Designing a minibinder against Flaviflexus shikimate kinase

This site on shikimate kinase from Flaviflexus poses a mixed chemical problem. A binder has to cover nonpolar isoleucine, proline and methionine side chains while finding partners for the charged and polar groups among them. The starting binder is a helical protein of 64 residues. Every structure and every effect on binding here is computed, a model's judgment of the interface with no measurement behind it.

Target sequence: MIILVGPPGTGVRELVTILESRGRTTVDSDRLAEEREGMPLSDLAISGGPTRYAEAERDAALAALDSGADIVVLGSGALGNAEGDDQGAAVRSRIDHAIAAGATKVFLTAAPKQLLDRSGLNVPRSVAIGSPRSMYLTQLKSRSPLYEADAAVVDTTDGDWEALADQIETL

Starting binder: SAEEKADATFDELFKEYPDLAKNAPGNTKKFQKLYKYAKKKIDEVGEGAEELRARFKRTIKTLQ

The two are predicted to dock like this:
């Protein structure tokens, strides 16, 4: 099992599409969360707020890790928001057990400008401080230790998805 | 233009809720208040409101 973690904007969907075309089974925990909640996660984020979103994300991440898929993609907040955070502790423990059983954790990352561009947060806008862009970068900084822990790091900045899929398959 | 009006409304929505950047854990009331306000402002745009609503929701989801 290969476990893909990281922030929004890494191009994980493009990478997973290549891996699927090569015959890998995949589970995306965000899609699983949408199926379980009966609504898009964008609607859940607005109507439920951070607590309900975190619970749905956790439950879907645990289900994805138990799916038996070759490739498991976890939601960006599934590991929590900072080191020692009770939010995400169950998912982090489940990942540790998977690694001990032979799974590979992969931290997908990219240059911050590329992450913002792919997330639609670096478009021409007012330069207001405290914008969605600054919230994203603050969150990325606090979450990065959780993503990096016991992980192989794969940089997606250049977007060579076939080469990145080759790299993932050789880990 | 409709695009310029949608962009101005998007920026206003985040300016009206400066604490969105702090993502107060467990504060569902704050997000419900934002949702009601955002729905009103987006509906007032008229043309382009559906695309603006999708962009706003997508941005909030990205920040979770």

At the start, binder Y35, F56 and I60 gather around target I46, and binder F31 lies against target G49 and P50. Binder F14, T59 and L63 cover a second patch at target P132. In the binder's third helix, K57 and K61 form salt bridges with target D43 and D30, respectively. Each variant is made from and compared with the working design, the best so far.

I60->Y is predicted to be harmful. The isoleucine in the third helix fits against target A45 and I46, whereas the tyrosine variant cannot be placed reliably. A long aromatic side chain may be too much for this space. I60 stays.

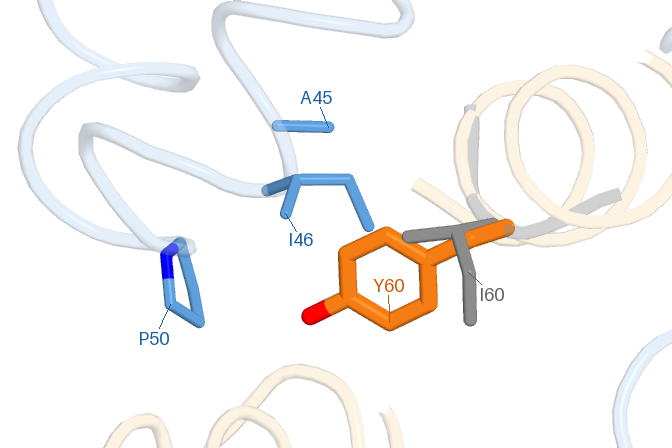
I60->Y beside target A45, I46 and P50, with the old side chain gray, the new one orange and target residues blue. Each close-up shows one of several predicted models, with close polar atoms joined by dashes; the discussion ignores those that don't recur across predictions.

G26->R ranks worse and is dropped. The binder's loop glycine only grazes target T51, and with arginine there is no dependable model of the complex. The loop may need the small size or backbone freedom of glycine.

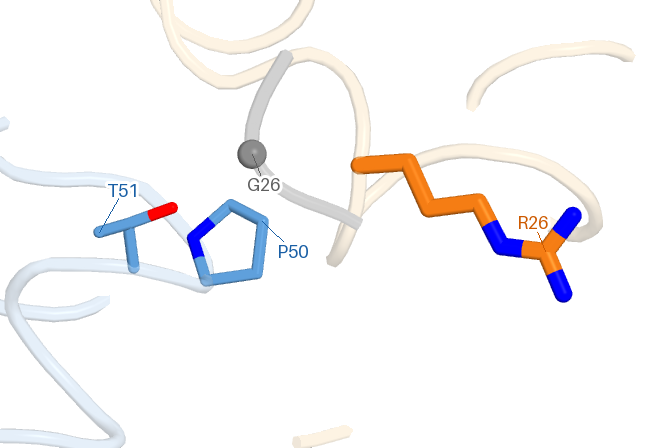
G26->R near target P50 and T51, with the variant laid onto the earlier pose.

D11->Y is predicted to be harmless, ranking about level with the working design. The aspartate in the first helix brushes target R125 and S126, while tyrosine rests against target V123 and V127. A ring suits those valines, but the new contact brings no clear predicted benefit, and D11 is retained.

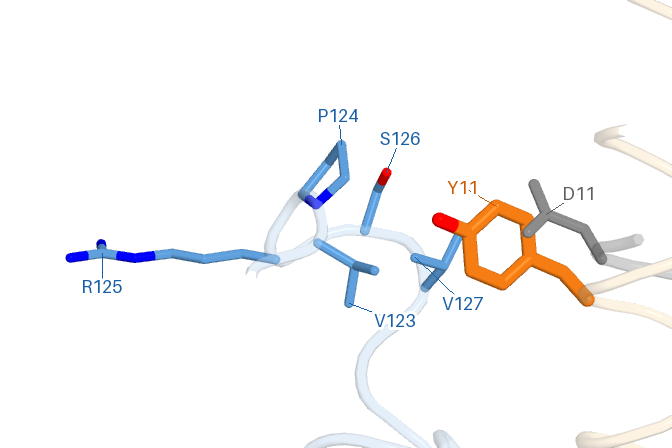
D11->Y beside the target stretch from V123 to V127.

With N27->D, predicted binding is much stronger. The loop asparagine has only a glancing contact with target P50, and the aspartate has no consistent target partner. Nearby, however, binder P25 now sits against target P50 and hydrogen bonds through its backbone to T51, including to that residue's backbone. Aspartate often stabilizes turns, so it may help indirectly by shaping the loop. This variant becomes the working design.

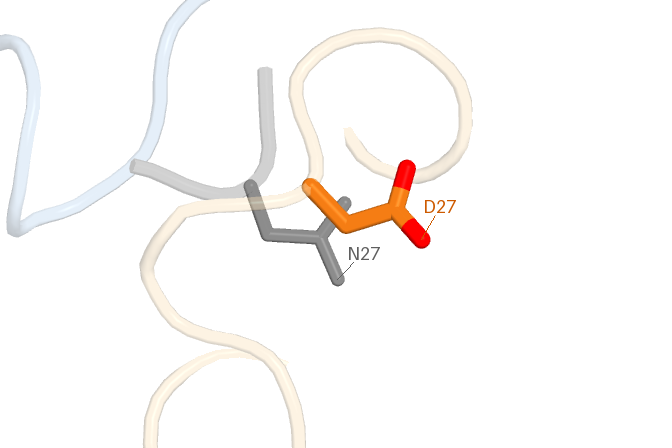
N27->D, with the old binder laid onto the new pose and no target residue close enough to draw.

D7->Q/F31->T ranks far worse and is discarded. Binder D7 has a salt bridge with target R125, which neutral glutamine hardly reaches. Binder F31 spans target I46 through P50, while the smaller threonine meets only P50. The binder shifts, and its F10 and P25 come off target P132 and P50, respectively. Either edit could be responsible.

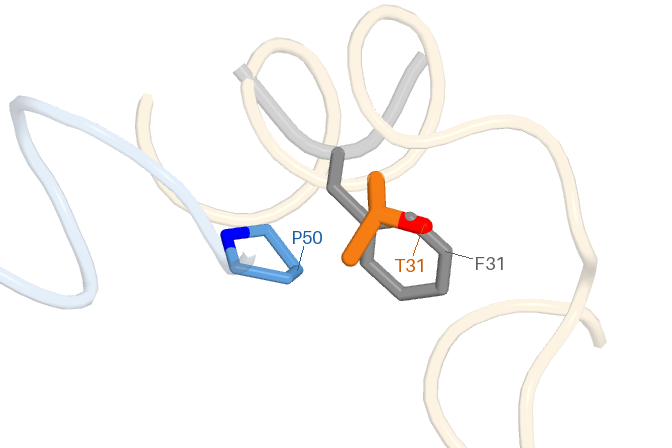
F31->T beside target P50, with the old binder laid onto the new pose.

For A2->S/D11->G, predicted affinity is much lower, so neither edit is kept. Binder position 2 has no lasting target contact in either form. Glycine removes the salt bridge that binder D11 now makes with target R125, and binder D7 loses its bridge too. Lost charge pairing and a less stable first helix are plausible causes, though the edits are not separated.

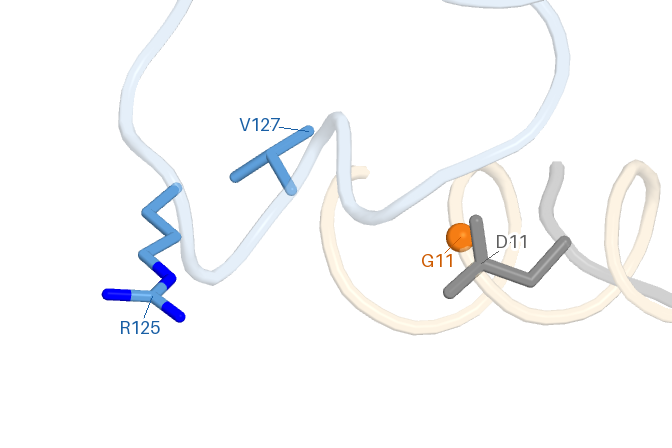
D11->G near target R125 and V127.

A21->V/Q32->F is predicted to be very harmful and is set aside. Binder position 21 moves from target P50 to M135, and F32 leans on target S47, which glutamine only skims. Despite some added contacts, binder P25 loses its bond to the target T51 backbone, and binder I60 leaves target A45. The extra bulk may disturb the seating.

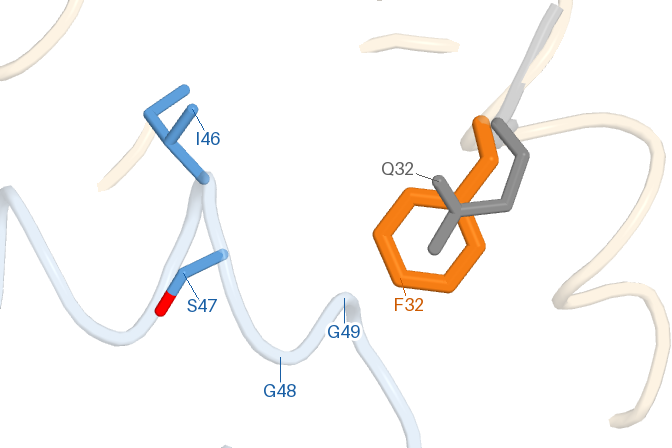
Q32->F beside target I46 through G49, with the old binder laid onto the new pose.

F31->M makes predicted binding much weaker. The binder's ring covers target I46, S47, G48, G49 and P50, but methionine holds only P50. Binder P25 also loses its hold on target P50 and the T51 backbone. A flat ring seems to suit this glycine-rich surface better than a flexible nonpolar chain does, and F31 stays.

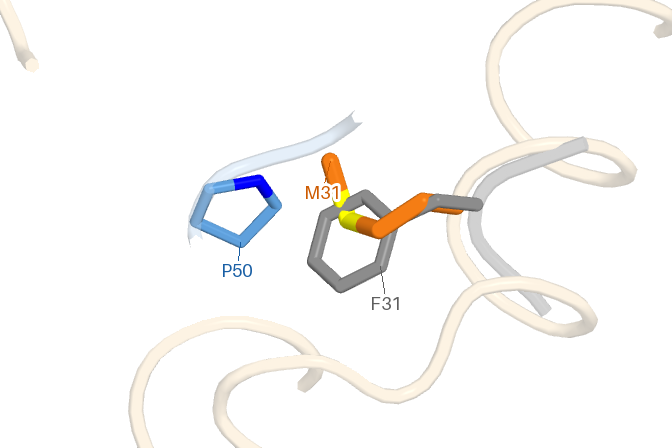
F31->M beside target P50, with the old binder laid onto the new pose.

K30->P/Q64->N ranks worse and is not adopted. Neither residue at binder position 30 engages the target consistently. At the binder's end, the shorter asparagine gives up target A45 but keeps Y53 and the backbone hydrogen bond to R143. Binder F14 also loses target M135. Proline may strain the second helix, but the pair leaves the cause open.

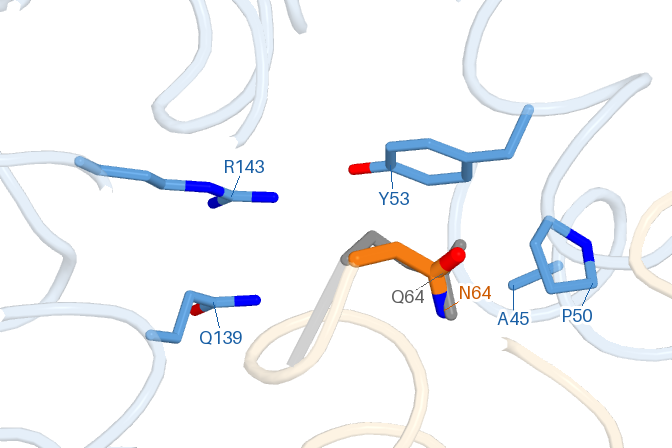
Q64->N among target A45, P50, Y53, Q139 and R143.

Predicted affinity is far lower with G26->E. Glutamate, like glycine, makes only marginal contact with target T51, but neighboring binder P25 loses target P50 and its bond to the T51 backbone. Since both a positive and a negative replacement fare poorly, loop geometry is a likelier explanation than charge. Glycine remains.

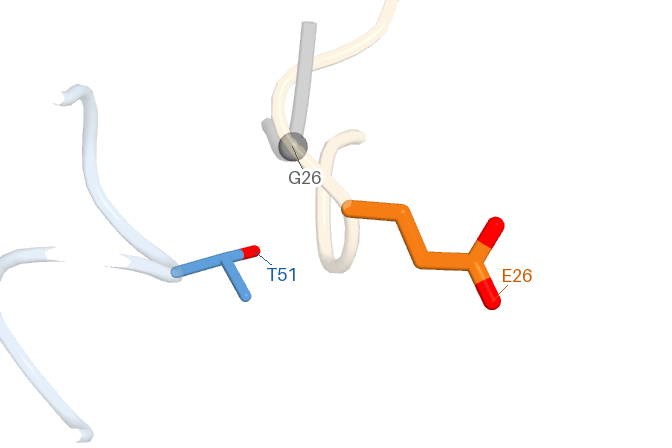
G26->E beside target T51.

Q32->K/Q64->F ranks far worse and is dropped. Binder K32 loses glutamine's faint contact with target S47. Binder F64 keeps the old contacts and adds target G49 and P50, while binder P25 loses its bond to the target T51 backbone and binder I60 leaves target A45. The ring may crowd this region, although the lysine could contribute.

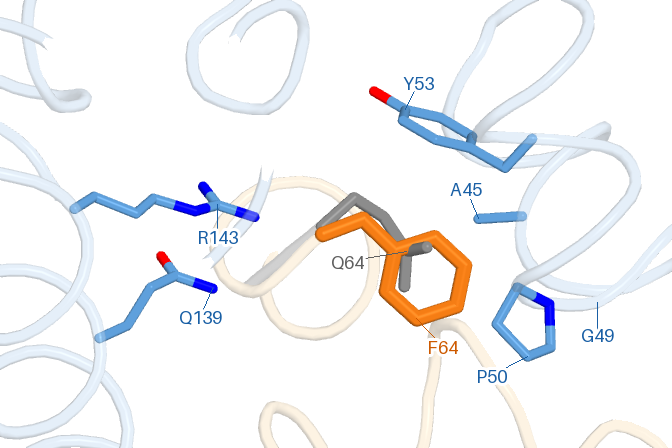
Q64->F among target A45, G49, P50, Y53 and R143.

F14->Q/Y35->D is predicted to be strongly harmful. Binder F14 covers target S131, P132 and M135, and glutamine holds none of them. Binder Y35 meets target I46 and S47, while aspartate keeps only I46. Replacing rings with smaller polar groups probably uncovers both nonpolar patches, with an unknown share of the cost from each. Both aromatics stay.

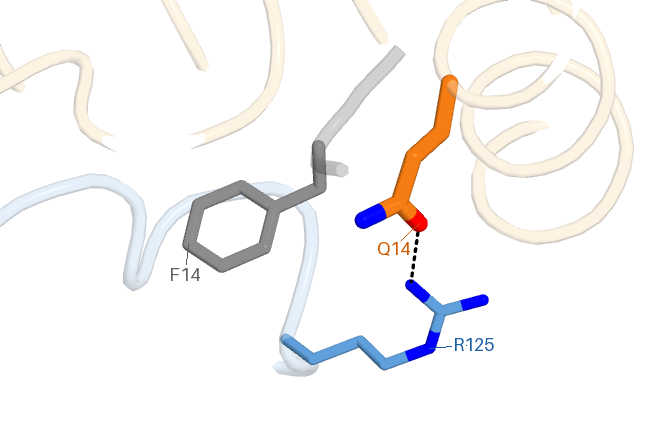
F14->Q with target R125, the old binder laid onto the new pose.

T9->V gives much weaker predicted binding and is rejected. Neither side chain at this first-helix position has a regular target partner, yet the binder shifts. Its P18 leaves target M135, and its P25 loses target P50 and the T51 backbone. Direct contacts do not explain why so small an edit has this effect.

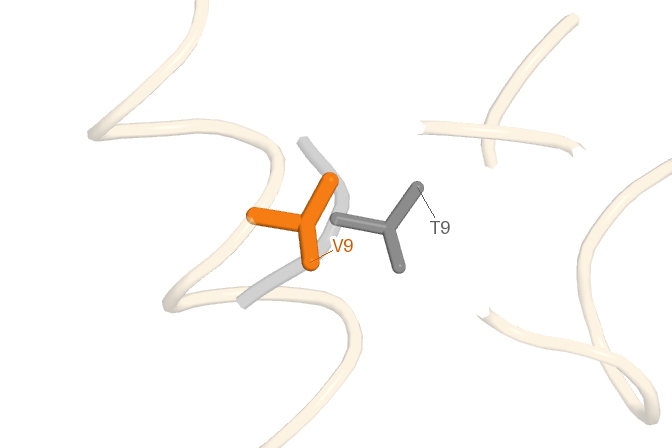
T9->V, with no target residue close enough to draw.

G26->D/Q64->K ranks much worse and is not kept. Binder D26 loses the slight contact with target T51, while binder K64 preserves those with target A45, Y53 and R143. The pose moves, separating binder D7 from target R125 and binder F10 from target P132. The earlier glycine replacements make position 26 the likelier cause, without clearing the lysine.

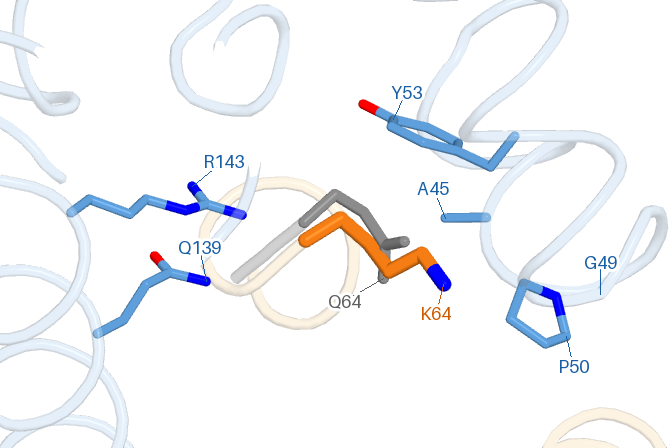
Q64->K among target A45, G49, P50, Y53 and R143.

With T28->I, predicted affinity is much lower. The threonine in the second helix lightly touches target S47 and G48, and isoleucine settles against G48. These contacts do not account for the drop. A small polar residue may simply suit this part of the binder better, and T28 stays.

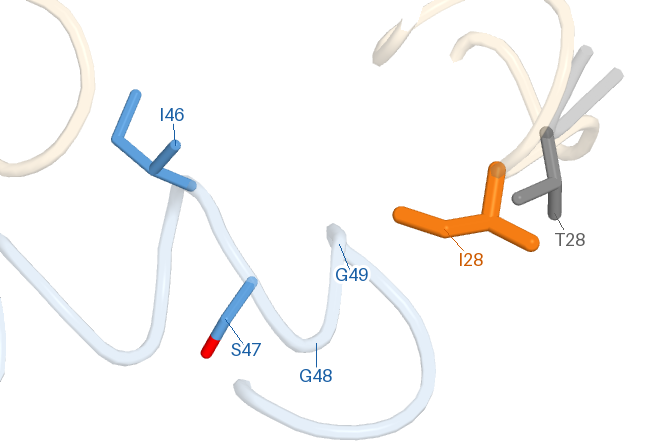
T28->I beside target I46 through G49, with the old binder laid onto the new pose.

R55->M is predicted to be very harmful and is discarded. The third-helix arginine just reaches target V123 and R125, and methionine has no persistent contact. The binder shifts, pulling its P18 from target M135 and its P25 from target P50 and the T51 backbone. The arginine may matter more for the binder's own structure than for direct contact.

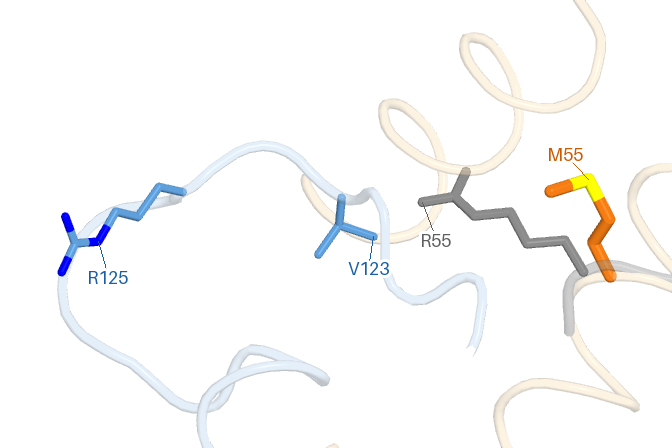
R55->M near target V123 and R125.

K57->H/L63->F ranks far worse. Binder K57 pairs with target D43 and lies along I46. Binder L63 nestles among target P132, M135 and Y136, with a backbone hydrogen bond to Q139. The variant has no trustworthy placement, so a lost salt bridge and an oversized ring are only possible explanations. Both original residues remain.

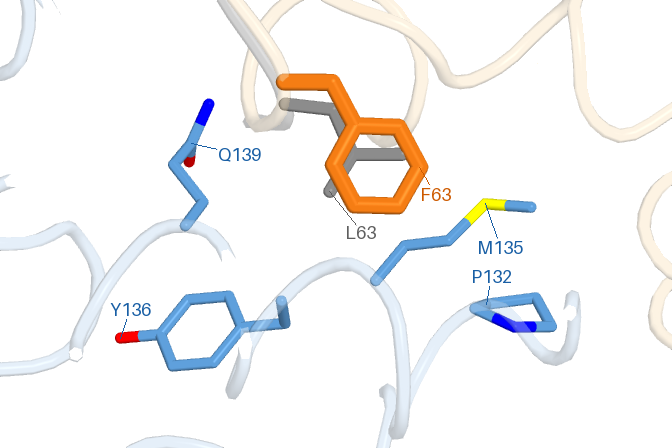
L63->F among target P132, M135, Y136 and Q139.

Predicted binding is far weaker for Y35->W/Q64->I, and the working design stands. Binder W35 keeps target I46 but loses S47. Binder I64 adds target P50, while binder P25 loses both P50 and its hydrogen bonds to T51. As with phenylalanine, a nonpolar last residue may compete with the loop, but again a second edit clouds the cause.

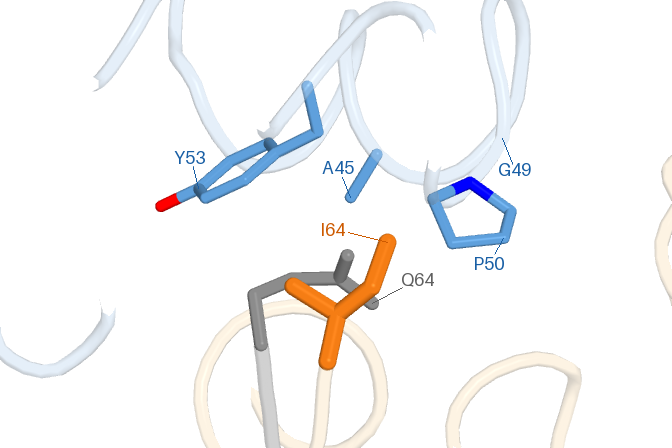
Q64->I among target A45, G49, P50 and Y53.

P18->M/Q64->N is predicted to be very helpful and becomes the working design. Binder M18 meets target M135 just as proline does, and binder N64 keeps target Y53 and R143 while releasing A45. The gains lie elsewhere: binder Y17 reaches target I46, binder Y35 reaches target D43, and the backbones of binder Q32 and target S47 form a hydrogen bond. Removing proline from the first helix may let the binder seat better. Q64->N ranks worse when paired with K30->P, which points toward methionine, but neither edit is tested alone.

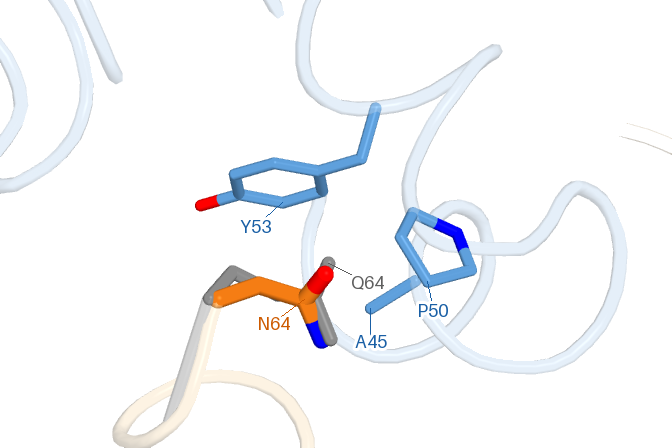
Q64->N beside target A45, P50 and Y53.

The best design overall carries P18->M/N27->D/Q64->N. It ranks far better than the start, and its interface is predicted with confidence.

Final binder: SAEEKADATFDELFKEYMDLAKNAPGDTKKFQKLYKYAKKKIDEVGEGAEELRARFKRTIKTLN

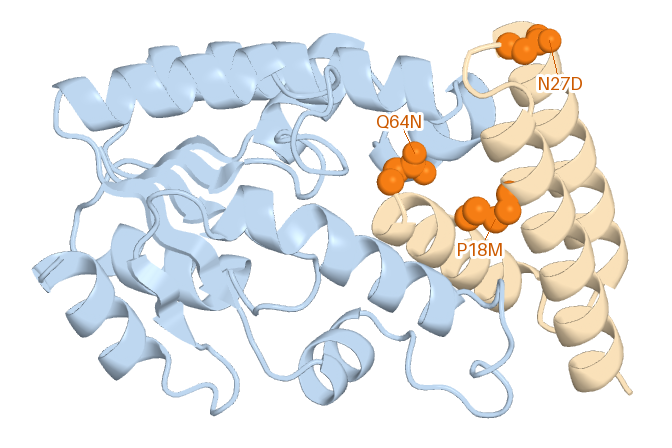
The final complex, with the target pale blue, the binder pale orange and side chains that differ from the start as orange spheres.

The predictions favor a binder that covers both nonpolar patches with closely fitted side chains. Along target A45 through P50, that means binder F31 and I60, supported by aromatic Y17, Y35 and F56. Around target P132 and M135, it means binder F10, F14, M18, T59 and L63. Binder K57 and K61 supply positive partners for target D43 and D30, and the backbone of binder N64 bonds to target R143. Single edits support F31 and I60, while the case for the others rests on paired edits or modelled contacts.

The predictions also favor a binder loop of P25, G26 and D27 that presents its backbone to target T51. They argue against charged replacements for that glycine, trading interface aromatics for small polar residues, and the nonpolar edits tried at binder T9, T28 and R55. With less certainty, they disfavor proline at helical positions 18 and 30 and a bulky nonpolar residue at position 64. Added nonpolar contact is not expected to pay when the loop loses its hold on target P50 and T51.